# Side-chain changes in an antibody Fv against ribosomal protein bL12c

The target, large ribosomal subunit protein bL12c: MNTKITNIIEDLKSLTLLEAAELIKQIEETFDVDASITSQSQAIVMPTAVDNSNKNEIEEKTEFDIILEEVPAAKKIAILKVVRSITGLGLKEAKALVESAPKMIKDNTNKENSEEIKQQLEEAGAKVSIK

The starting heavy and light variable domains: VH: QVQLQQSRAELARPGASVKMSCKASGYNSTKLLIQWVKQRPGQALEWIGYILTHKGITKNNQKFKDKATLTADKSSSTAYMQLSSLTSDDSAVYYCARSRFLGLYWGQGTTLTVSS VL: DIVLTQSPAILSVTPGDSVSLSCRASQSIGKLLHWYQQRSHESPRLLITYASTLESGIPSRFSGNGSGTDFTLNINSVETEDFGMYFCQQDYTSPYTFGGGTKLEIK

Co-folded model of the target and the binder:
């Protein structure tokens, strides 16, 4: 995981803007997610003196939103527990949110947290997307 | 930041149909939960429904089930609302809005005028 | 359907006054109530979420409180830019609904 991710990040640094755009499109189609290039972009953003014209930098997406798409009835209680933990909502509010799927359950979170939340919800039986 | 650009004002006759658009642009704008809201002068805002743009899954206010049809084109990050069998009661400003976890970020609105 | 009743319908004030706008829900919605401002010829702008959480970029003179059925938007020391319409909205249960609005106008 760590070594594979590091190698992927290094390859991403070598892409032109056009190649990165095509890669993002392919990732979105392959994985049915909003693709983003996260940790690599943080390092690139630090050089503030070079911020325009012919740069092939990809702006890092710094905020992620998580949508609860489907909640199978048999898994509702398990999913409710996770949603309460994630949202901090009261029991009735969290129940109403889960029953209102598709519904956004988190916004303005980072990439790592969004993937962790998605994993927890999917393990509980929910269908989830990150945008 | 995701920006919402709605289509321009529409003038229509009673009985016609119109299709409005709401194009999302900016970084990572392809998978959105887009809501639609009707505003008539002197009336409370009315929620029409929403659509998950990449899956086409909708949730609709039953009041509008025979009036408004929500669709999306995921390749262009555009949501659409079609209004059918127009009457003067359909004259309003229609907003699309991007869902937040809590609350909405609104587009600029599309004005529909239905007149004979 | 959950009815949100806003009062007063019109509130006439002088800049510098402090005001409270009321929103009452026909049944408990917990704290799932949000406030929007709409100035003339503009789209609504999100002010407050979850009854009391101030949206980023909104001046601290705005605040909200309440839970269950009774909610209040407070504006301390109204500024000239604050005049316009204010709406509450619930997203506790479908269909989502809005209040009828309070118009804040200059006295």
């Amino acid at each position: 995981m760590n070594t594979k991710i590091t190698n992927i990040i290094e390859d991403l640094k070598s892409l032109t803007l056009l190649e990165a755009a095509e890669l993002i499109k392919q990732i979105e189609e392959t994985f049915d997610v909003d693709a983003s290039i996260t940790s690599q972009s943080q390092a690139i953003v630090m050089p503030t003196a070079v911020d325009n014209s012919n740069k092939n930098e990809i702006e890092e997406k710094t905020e992620f939103d998580i949508i609860l798409e489907e909640v199978p009835a048999a898994k509702k209680i398990a999913i409710l527990k996770v949603v309460r933990s994630i949202t901090g909502l009261g029991l009735k509010e969290a129940k109403a949110l889960v029953e209102s799927a598709p519904k956004m359950i988190k916004d303005n979170t980072n990439k790592e947290n969004s993937e962790e939340i998605k994993q927890q919800l999917e393990e509980a039986g929910a269908k989830v997307s990150i945008k | 930041q995701v920006q919402l650009q709605q289509s321009r004002a529409e003038l229509a006759r009673p009985g016609a149909s119109v299709k409005m658009s709401c194009k999302a642009s900016g970084y990572n704008s392809t998978k959105l939960l887009i809501q639609w809201v009707k505003q008539r002068p002197g009336q409370a805002l009315e929620w029409i429904g929403y659509i998950l743009t990449h899956k086409g899954i909708t949730k609709n206010n039953q009041k509008f089930k025979d009036k408004a049809t929500l669709t999306a084109d995921k390749s262009s990050s555009t949501a659409y609302m079609q209004l059918s069998s127009l009457t003067s009661d359909d004259s309003a400003v229609y907003y699309c809005a991007r869902s937040r976890f809590l609350g909405l970020y609104w587009g600029q609105g599309t004005t529909l005028t239905v007149s004979s | 359907d959950i009815v949100l009743t806003q009062s007063p319908a019109i509130l006439s004030v002088t800049p510098g006054d402090s005001v409270s706008l009321s929103c009452r829900a026909s049944q408990s919605i917990g704290k799932l109530l949000h406030w929007y401002q709409q100035r003339s010829h503009e789209s609504p702008r999100l002010l407050i979420t979850y009854a009391s959480t101030l949206e980023s970029g909104i001046p601290s003179r705005f605040s909200g409180n309440g839970s269950g059925t009774d909610f209040t938007l407070n504006i301390n020391s109204v500024e000239t830019e604050d005049f316009g319409m204010y709406f509450c909205q619930q997203d506790y249960t479908s269909p989502y609904t809005f209040g009828g609005g309070t118009k804040l106008e200059i006295k």

Residues are numbered sequentially along each chain. In the starting model, the heavy chain covered target strands bearing D65, I67, E69 and K103 to D107, along with the loop at P102. The light chain faced target L89 and the helix bearing E93 and A96. Every structure and binding outcome here came from computation rather than experiment. Each step altered the parent sequence, meaning the best design up to that point.

## Step 1: heavy R98N and heavy R100S

Heavy R98 formed a salt bridge with target D65, and heavy R100 with target D107. The variant was predicted to reduce binding sharply and was set aside. It had no reliable pose. Losing positive charge beside these acidic residues probably mattered, although the changes were not tested separately.

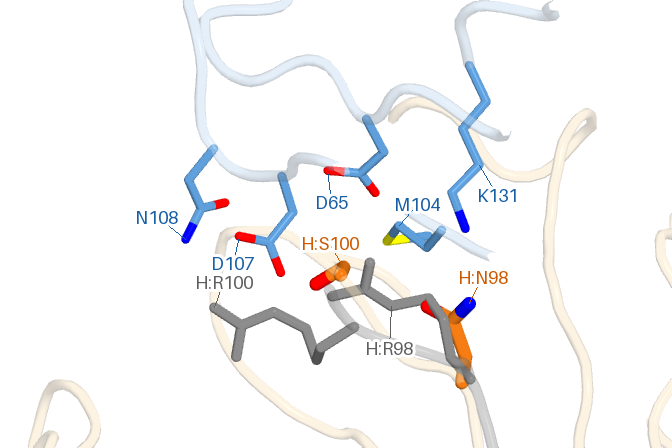
Heavy R98N and R100S overlaid on the parent pose near target D65 and D107, with old side chains gray, new ones orange and target residues blue. The close-ups each come from a single predicted structure, whose polar contacts are dashed; the text follows the consensus of the predictions, so the two can differ.

## Step 2: heavy T30I and heavy F101R

Heavy T30 made no stable contact, whereas heavy F101 nestled among target T87, L89, L97 and M104 to K106, its backbone hydrogen-bonding to D107. Introducing the pair greatly lowered predicted binding, so the parent stayed. No dependable pose emerged, plausibly because charged arginine suited this largely nonpolar pocket poorly.

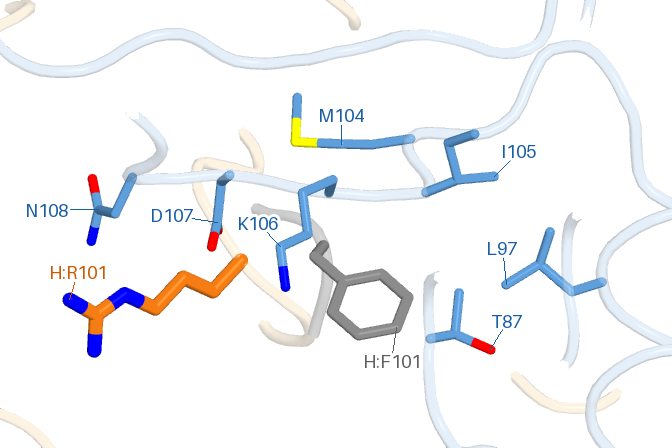
Heavy F101R overlaid on the parent pose among target T87, L97 and M104 to N108.

## Step 3: heavy L32S and light T93S

Heavy L32 only grazed target K131, and light T93 had no lasting contact. Given these changes, the antibody was expected to bind about as before, and the parent was kept. Heavy S32 still grazed target K131 and light S93 stayed clear, suggesting that both positions were peripheral.

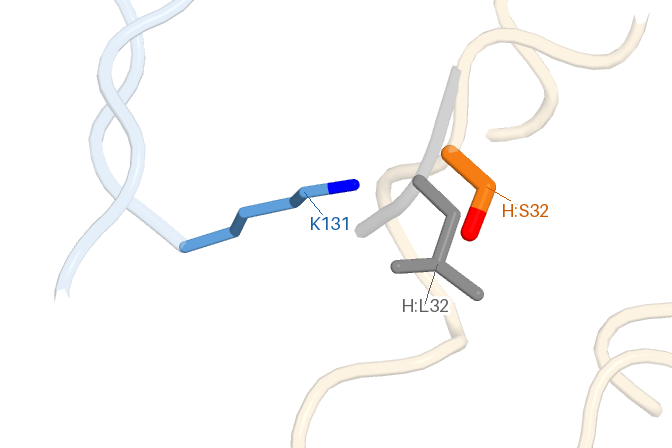
Heavy L32S beside target K131.

## Step 4: light Y50R and light Y96F

Light Y50 lay against target L89 and E93 and hydrogen-bonded to the latter, while light Y96 hydrogen-bonded to target K103. The modelled interaction lost much of its strength, and neither change was retained. The pose was uncertain. Arginine lacks tyrosine's aromatic ring and phenylalanine lacks its hydroxyl, so either loss could have contributed.

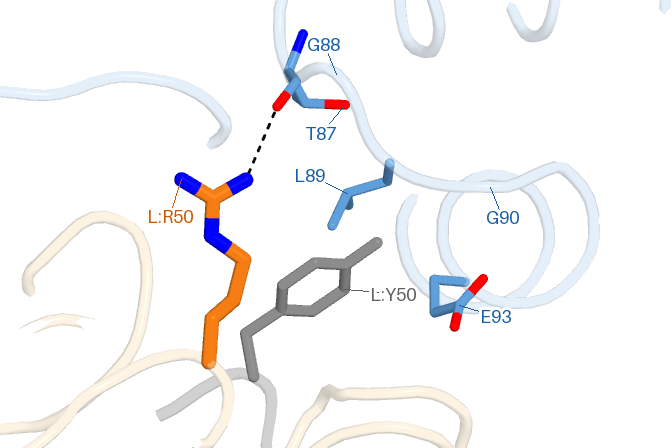
Light Y50R near target T87 to G90 and E93.

## Step 5: heavy T30Y and heavy L52Y

Heavy T30 had no regular partner, and heavy L52 rested on target I67 and E69. By the model's reckoning, the variant was a much stronger binder, and it became the parent sequence.

Heavy Y52 kept the leucine's contacts, reached target P102 and hydrogen-bonded to E69. Heavy Y30 made no stable contact, though nearby heavy N28 now met target K131 and heavy K31 bonded to target S129. Y52 was the likelier contributor, offering a broad ring for the nonpolar residues and a hydroxyl for the carboxylate.

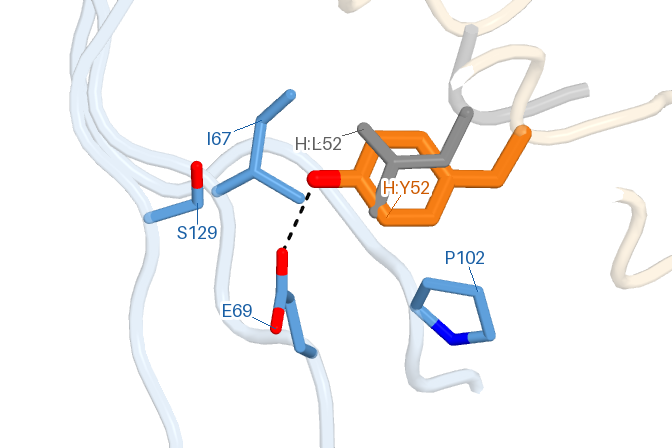
Heavy L52Y with target I67, E69, P102 and S129.

## Step 6: light D91S and light Y96P

In this parent, light D91 brushed target K103 and light Y96 hydrogen-bonded to it. The prediction was severely impaired binding, and the pair was dropped. The variant could not be placed reliably. It may have suffered from losing both partners of the lysine, or from proline distorting the loop.

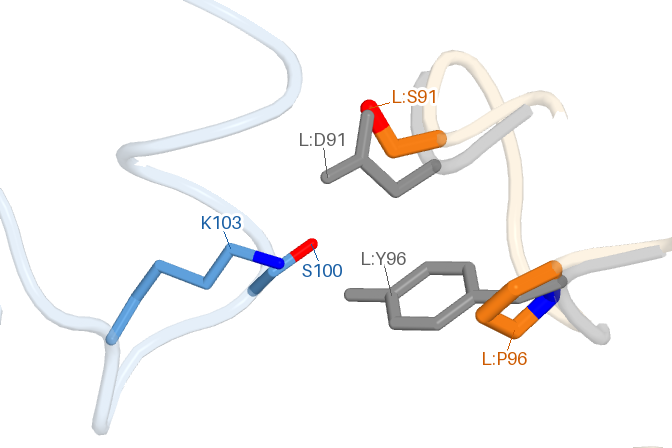
Light D91S and Y96P overlaid on the parent pose near target S100 and K103.

## Step 7: heavy Y27E and heavy Y52N

Heavy Y27 leaned on and hydrogen-bonded to target K61, while heavy Y52 spanned target I67, E69 and P102. These changes cut predicted binding steeply, leaving the parent in place. No trustworthy pose was found. Both substituted a smaller polar group for a ring, presumably sacrificing packing surface.

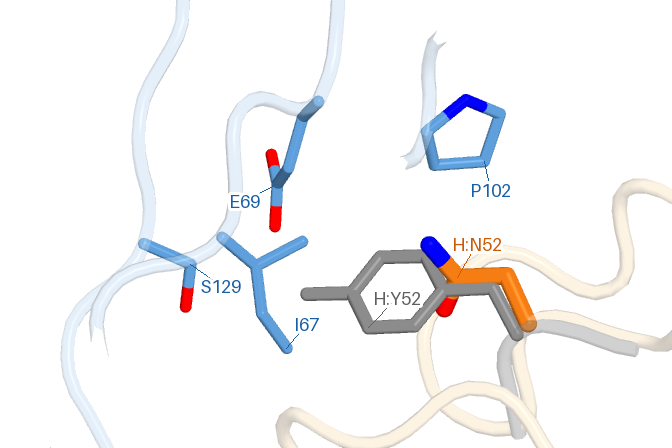
Heavy Y52N overlaid on the parent pose near target I67, E69, P102 and S129.

## Step 8: light L32I and light Y50R

Light L32 touched target E93, and light Y50 met target L89 and E93. Introducing the changes lowered predicted binding, and they were discarded.

Light I32 preserved its contact, but light R50 found no stable partner despite the nearby glutamate. Heavy F101 also lost target L89 while gaining packing against D107. Tyrosine's ring seemed more useful here than a complementary charge.

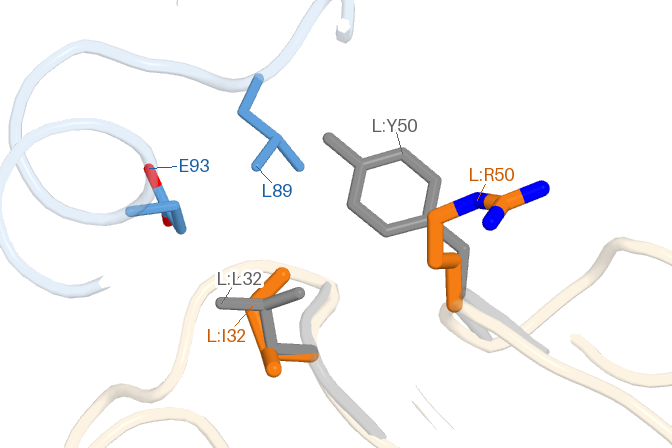
Light L32I and Y50R near target L89 and E93, with the parent overlaid on the new pose.

## Step 9: heavy S99E and heavy F101P

Heavy S99 skimmed target M104, and heavy F101 filled the pocket between target L89, L97 and I105. With these changes, the antibody was expected to bind worse, so the parent stood.

Heavy E99 gained a salt bridge with target K103 and a hydrogen bond to the M104 backbone. Heavy P101, however, touched only target M104 to D107, losing T87, L89 and L97. Proline also lacks a backbone NH to donate. The new polar contacts apparently could not offset the vacated pocket.

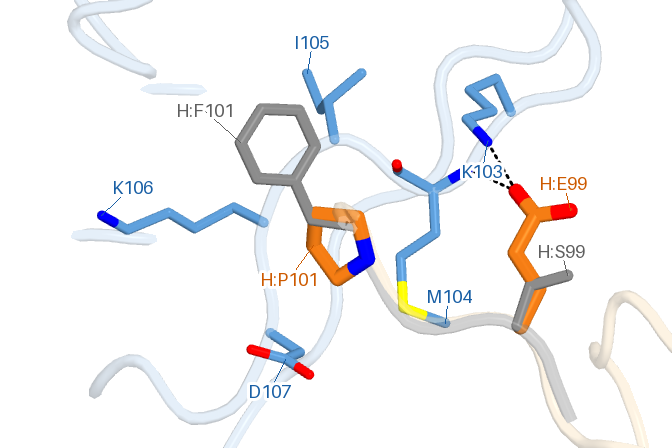
Heavy S99E and F101P along target K103 to D107, with the parent overlaid on the new pose.

## Step 10: heavy R98Q and light Y92F

Heavy R98 no longer paired with target D65 and instead sat near the positive charge of target K131. Light Y92 lay on target K92, E93 and A96. The modelled interaction gained strength, and this variant became the parent.

Heavy Q98 only grazed target K131, and heavy R100 took up a salt bridge with target D65, though it too approached K131. Light F92 kept the tyrosine's packing. Relieving repulsion at heavy 98 probably helped, which made R100S the more suspect change in step 1.

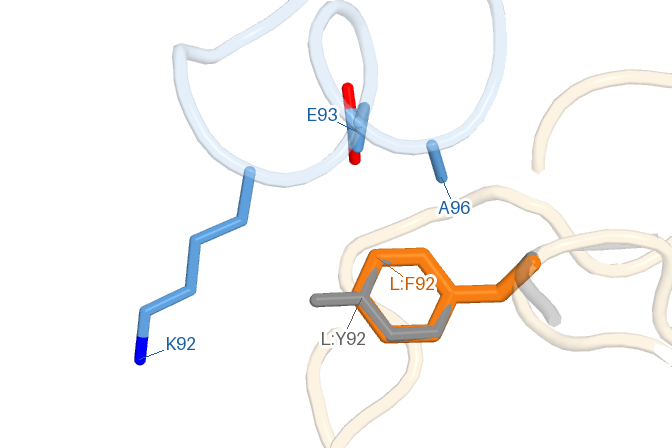
Light Y92F against target K92, E93 and A96, with the parent overlaid on the new pose.

## Step 11: heavy Y30I and heavy Y50Q

Heavy Y30 brushed target D32, and heavy Y50 hydrogen-bonded to the backbone of target S100 and P102. The model judged the variant a stronger binder, and both changes were carried forward.

Heavy Q50 kept only the P102 bond, and light Y50 and F92 each lost an interaction with target E93. However, the heavy I30 backbone bonded to target K131, heavy N28 to target K61 and D65, and heavy Y27 to the target T62 backbone. Better seating of this first heavy-chain loop may explain the gain. Isoleucine's presence here also pointed toward F101R as the problem in step 2.

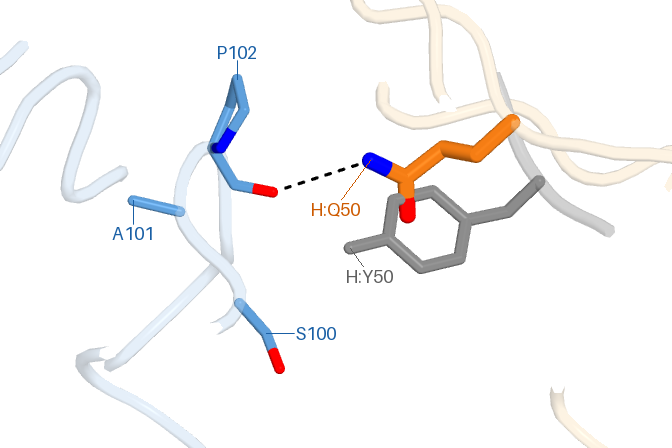
Heavy Y50Q beside target S100, A101 and P102.

## Step 12: heavy Q98P and light F92L

Heavy Q98 made only glancing contact with target K131, while light F92 covered target K92 and A96. The calculation indicated heavily impaired binding, and the parent was retained.

Heavy P98 had no stable contact, and light L92 reached only target A96. The pose shifted, and heavy Y27 and N28 lost interactions with target K61. Proline may have reshaped the loop, or leucine may have covered too little of the helix.

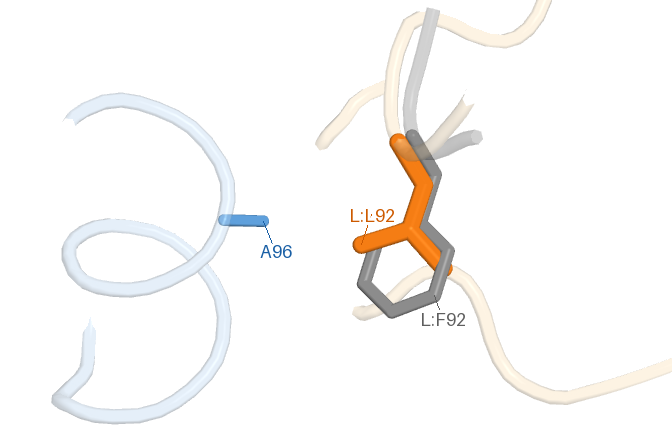
Light F92L beside target A96, with the parent overlaid on the new pose.

## Step 13: heavy Y52D and light Y50I

Heavy Y52 covered target I67, E69 and P102. Light Y50 rested on target L89 and E93 and bonded to the G90 backbone. The variant was computed to reduce binding greatly and was not kept.

Heavy D52 put a negative charge beside target E69, light I50 scarcely reached target L89, and heavy N28, I30 and K31 each lost a hydrogen bond. Repulsion probably compounded the loss of both rings.

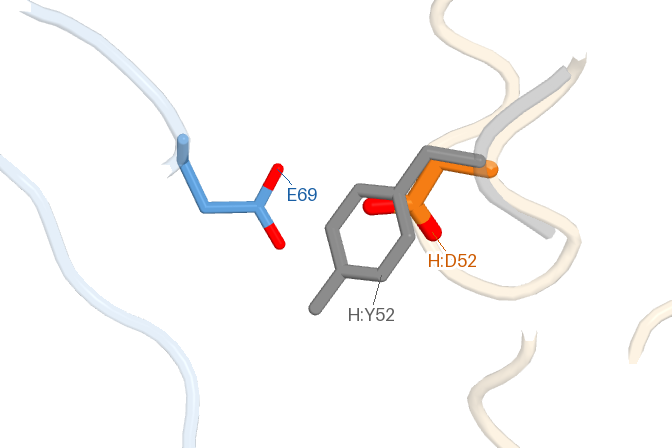
Heavy Y52D beside target E69, with the parent overlaid on the new pose.

## Step 14: heavy N28L and light Y96I

Heavy N28 hydrogen-bonded to target K61 and D65, and through its backbone to K131. Light Y96 now only skimmed target S100 and K103. Introducing this pair lowered predicted binding, so the parent remained.

Heavy L28 merely grazed target S39, light I96 had no stable contact, and heavy Y27 and I30 lost hydrogen bonds. Leucine cannot reproduce an amide's hydrogen bonding, so the heavy-chain loop probably lost an anchor.

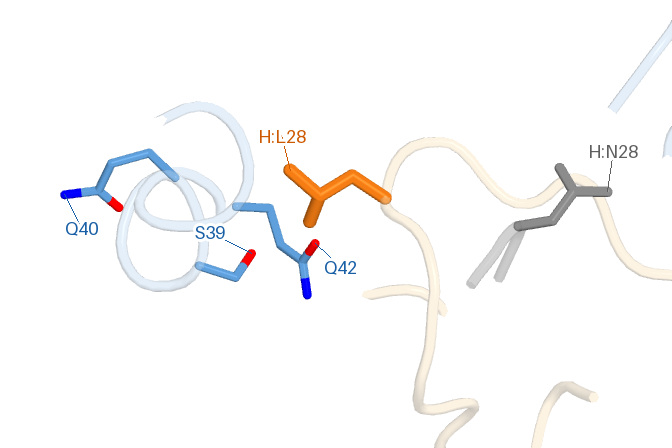
Heavy N28L near target S39, Q40 and Q42, with the parent overlaid on the new pose.

## What the target wants from a binder

The best design came from step 11 and differed from the start by heavy T30I, Y50Q, L52Y and R98Q and light Y92F. It was predicted to bind far better, with a confidently modelled interface.

Its sequence: VH: QVQLQQSRAELARPGASVKMSCKASGYNSIKLLIQWVKQRPGQALEWIGQIYTHKGITKNNQKFKDKATLTADKSSSTAYMQLSSLTSDDSAVYYCAQSRFLGLYWGQGTTLTVSS VL: DIVLTQSPAILSVTPGDSVSLSCRASQSIGKLLHWYQQRSHESPRLLITYASTLESGIPSRFSGNGSGTDFTLNINSVETEDFGMYFCQQDFTSPYTFGGGTKLEIK

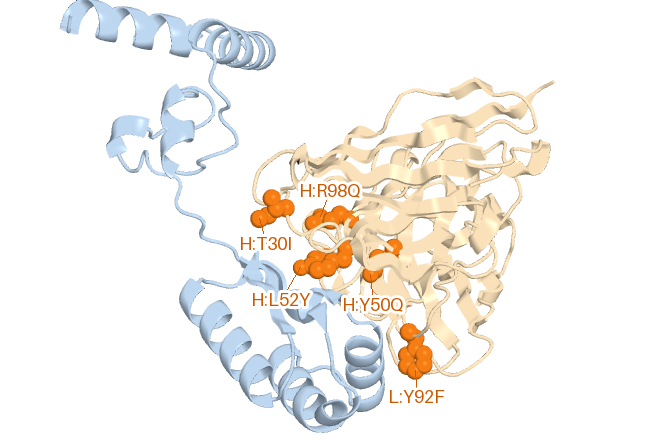
The final complex, with the target pale blue, the binder pale orange and side chains that differ from the start as orange spheres.

Because changes came in pairs, individual preferences remain inferences. The predictions favor aromatic rings at the main packing sites: heavy F101 in the pocket by target L97 and I105, heavy Y52 across target I67, E69 and P102, light Y50 on target L89, and light F92 on target K92 and A96.

Around these, they favor matched polar groups: heavy R100 for target D65 and D107, heavy N28 for target K61 and D65, light D91 for target K103, and neutral glutamine at heavy 98 near target K131. They disfavor an acid facing target E69, arginine at heavy 101 or light 50, and smaller side chains in place of the main packing rings. Every variant that introduced proline into a third hypervariable loop or replaced light Y96 was also predicted to bind worse.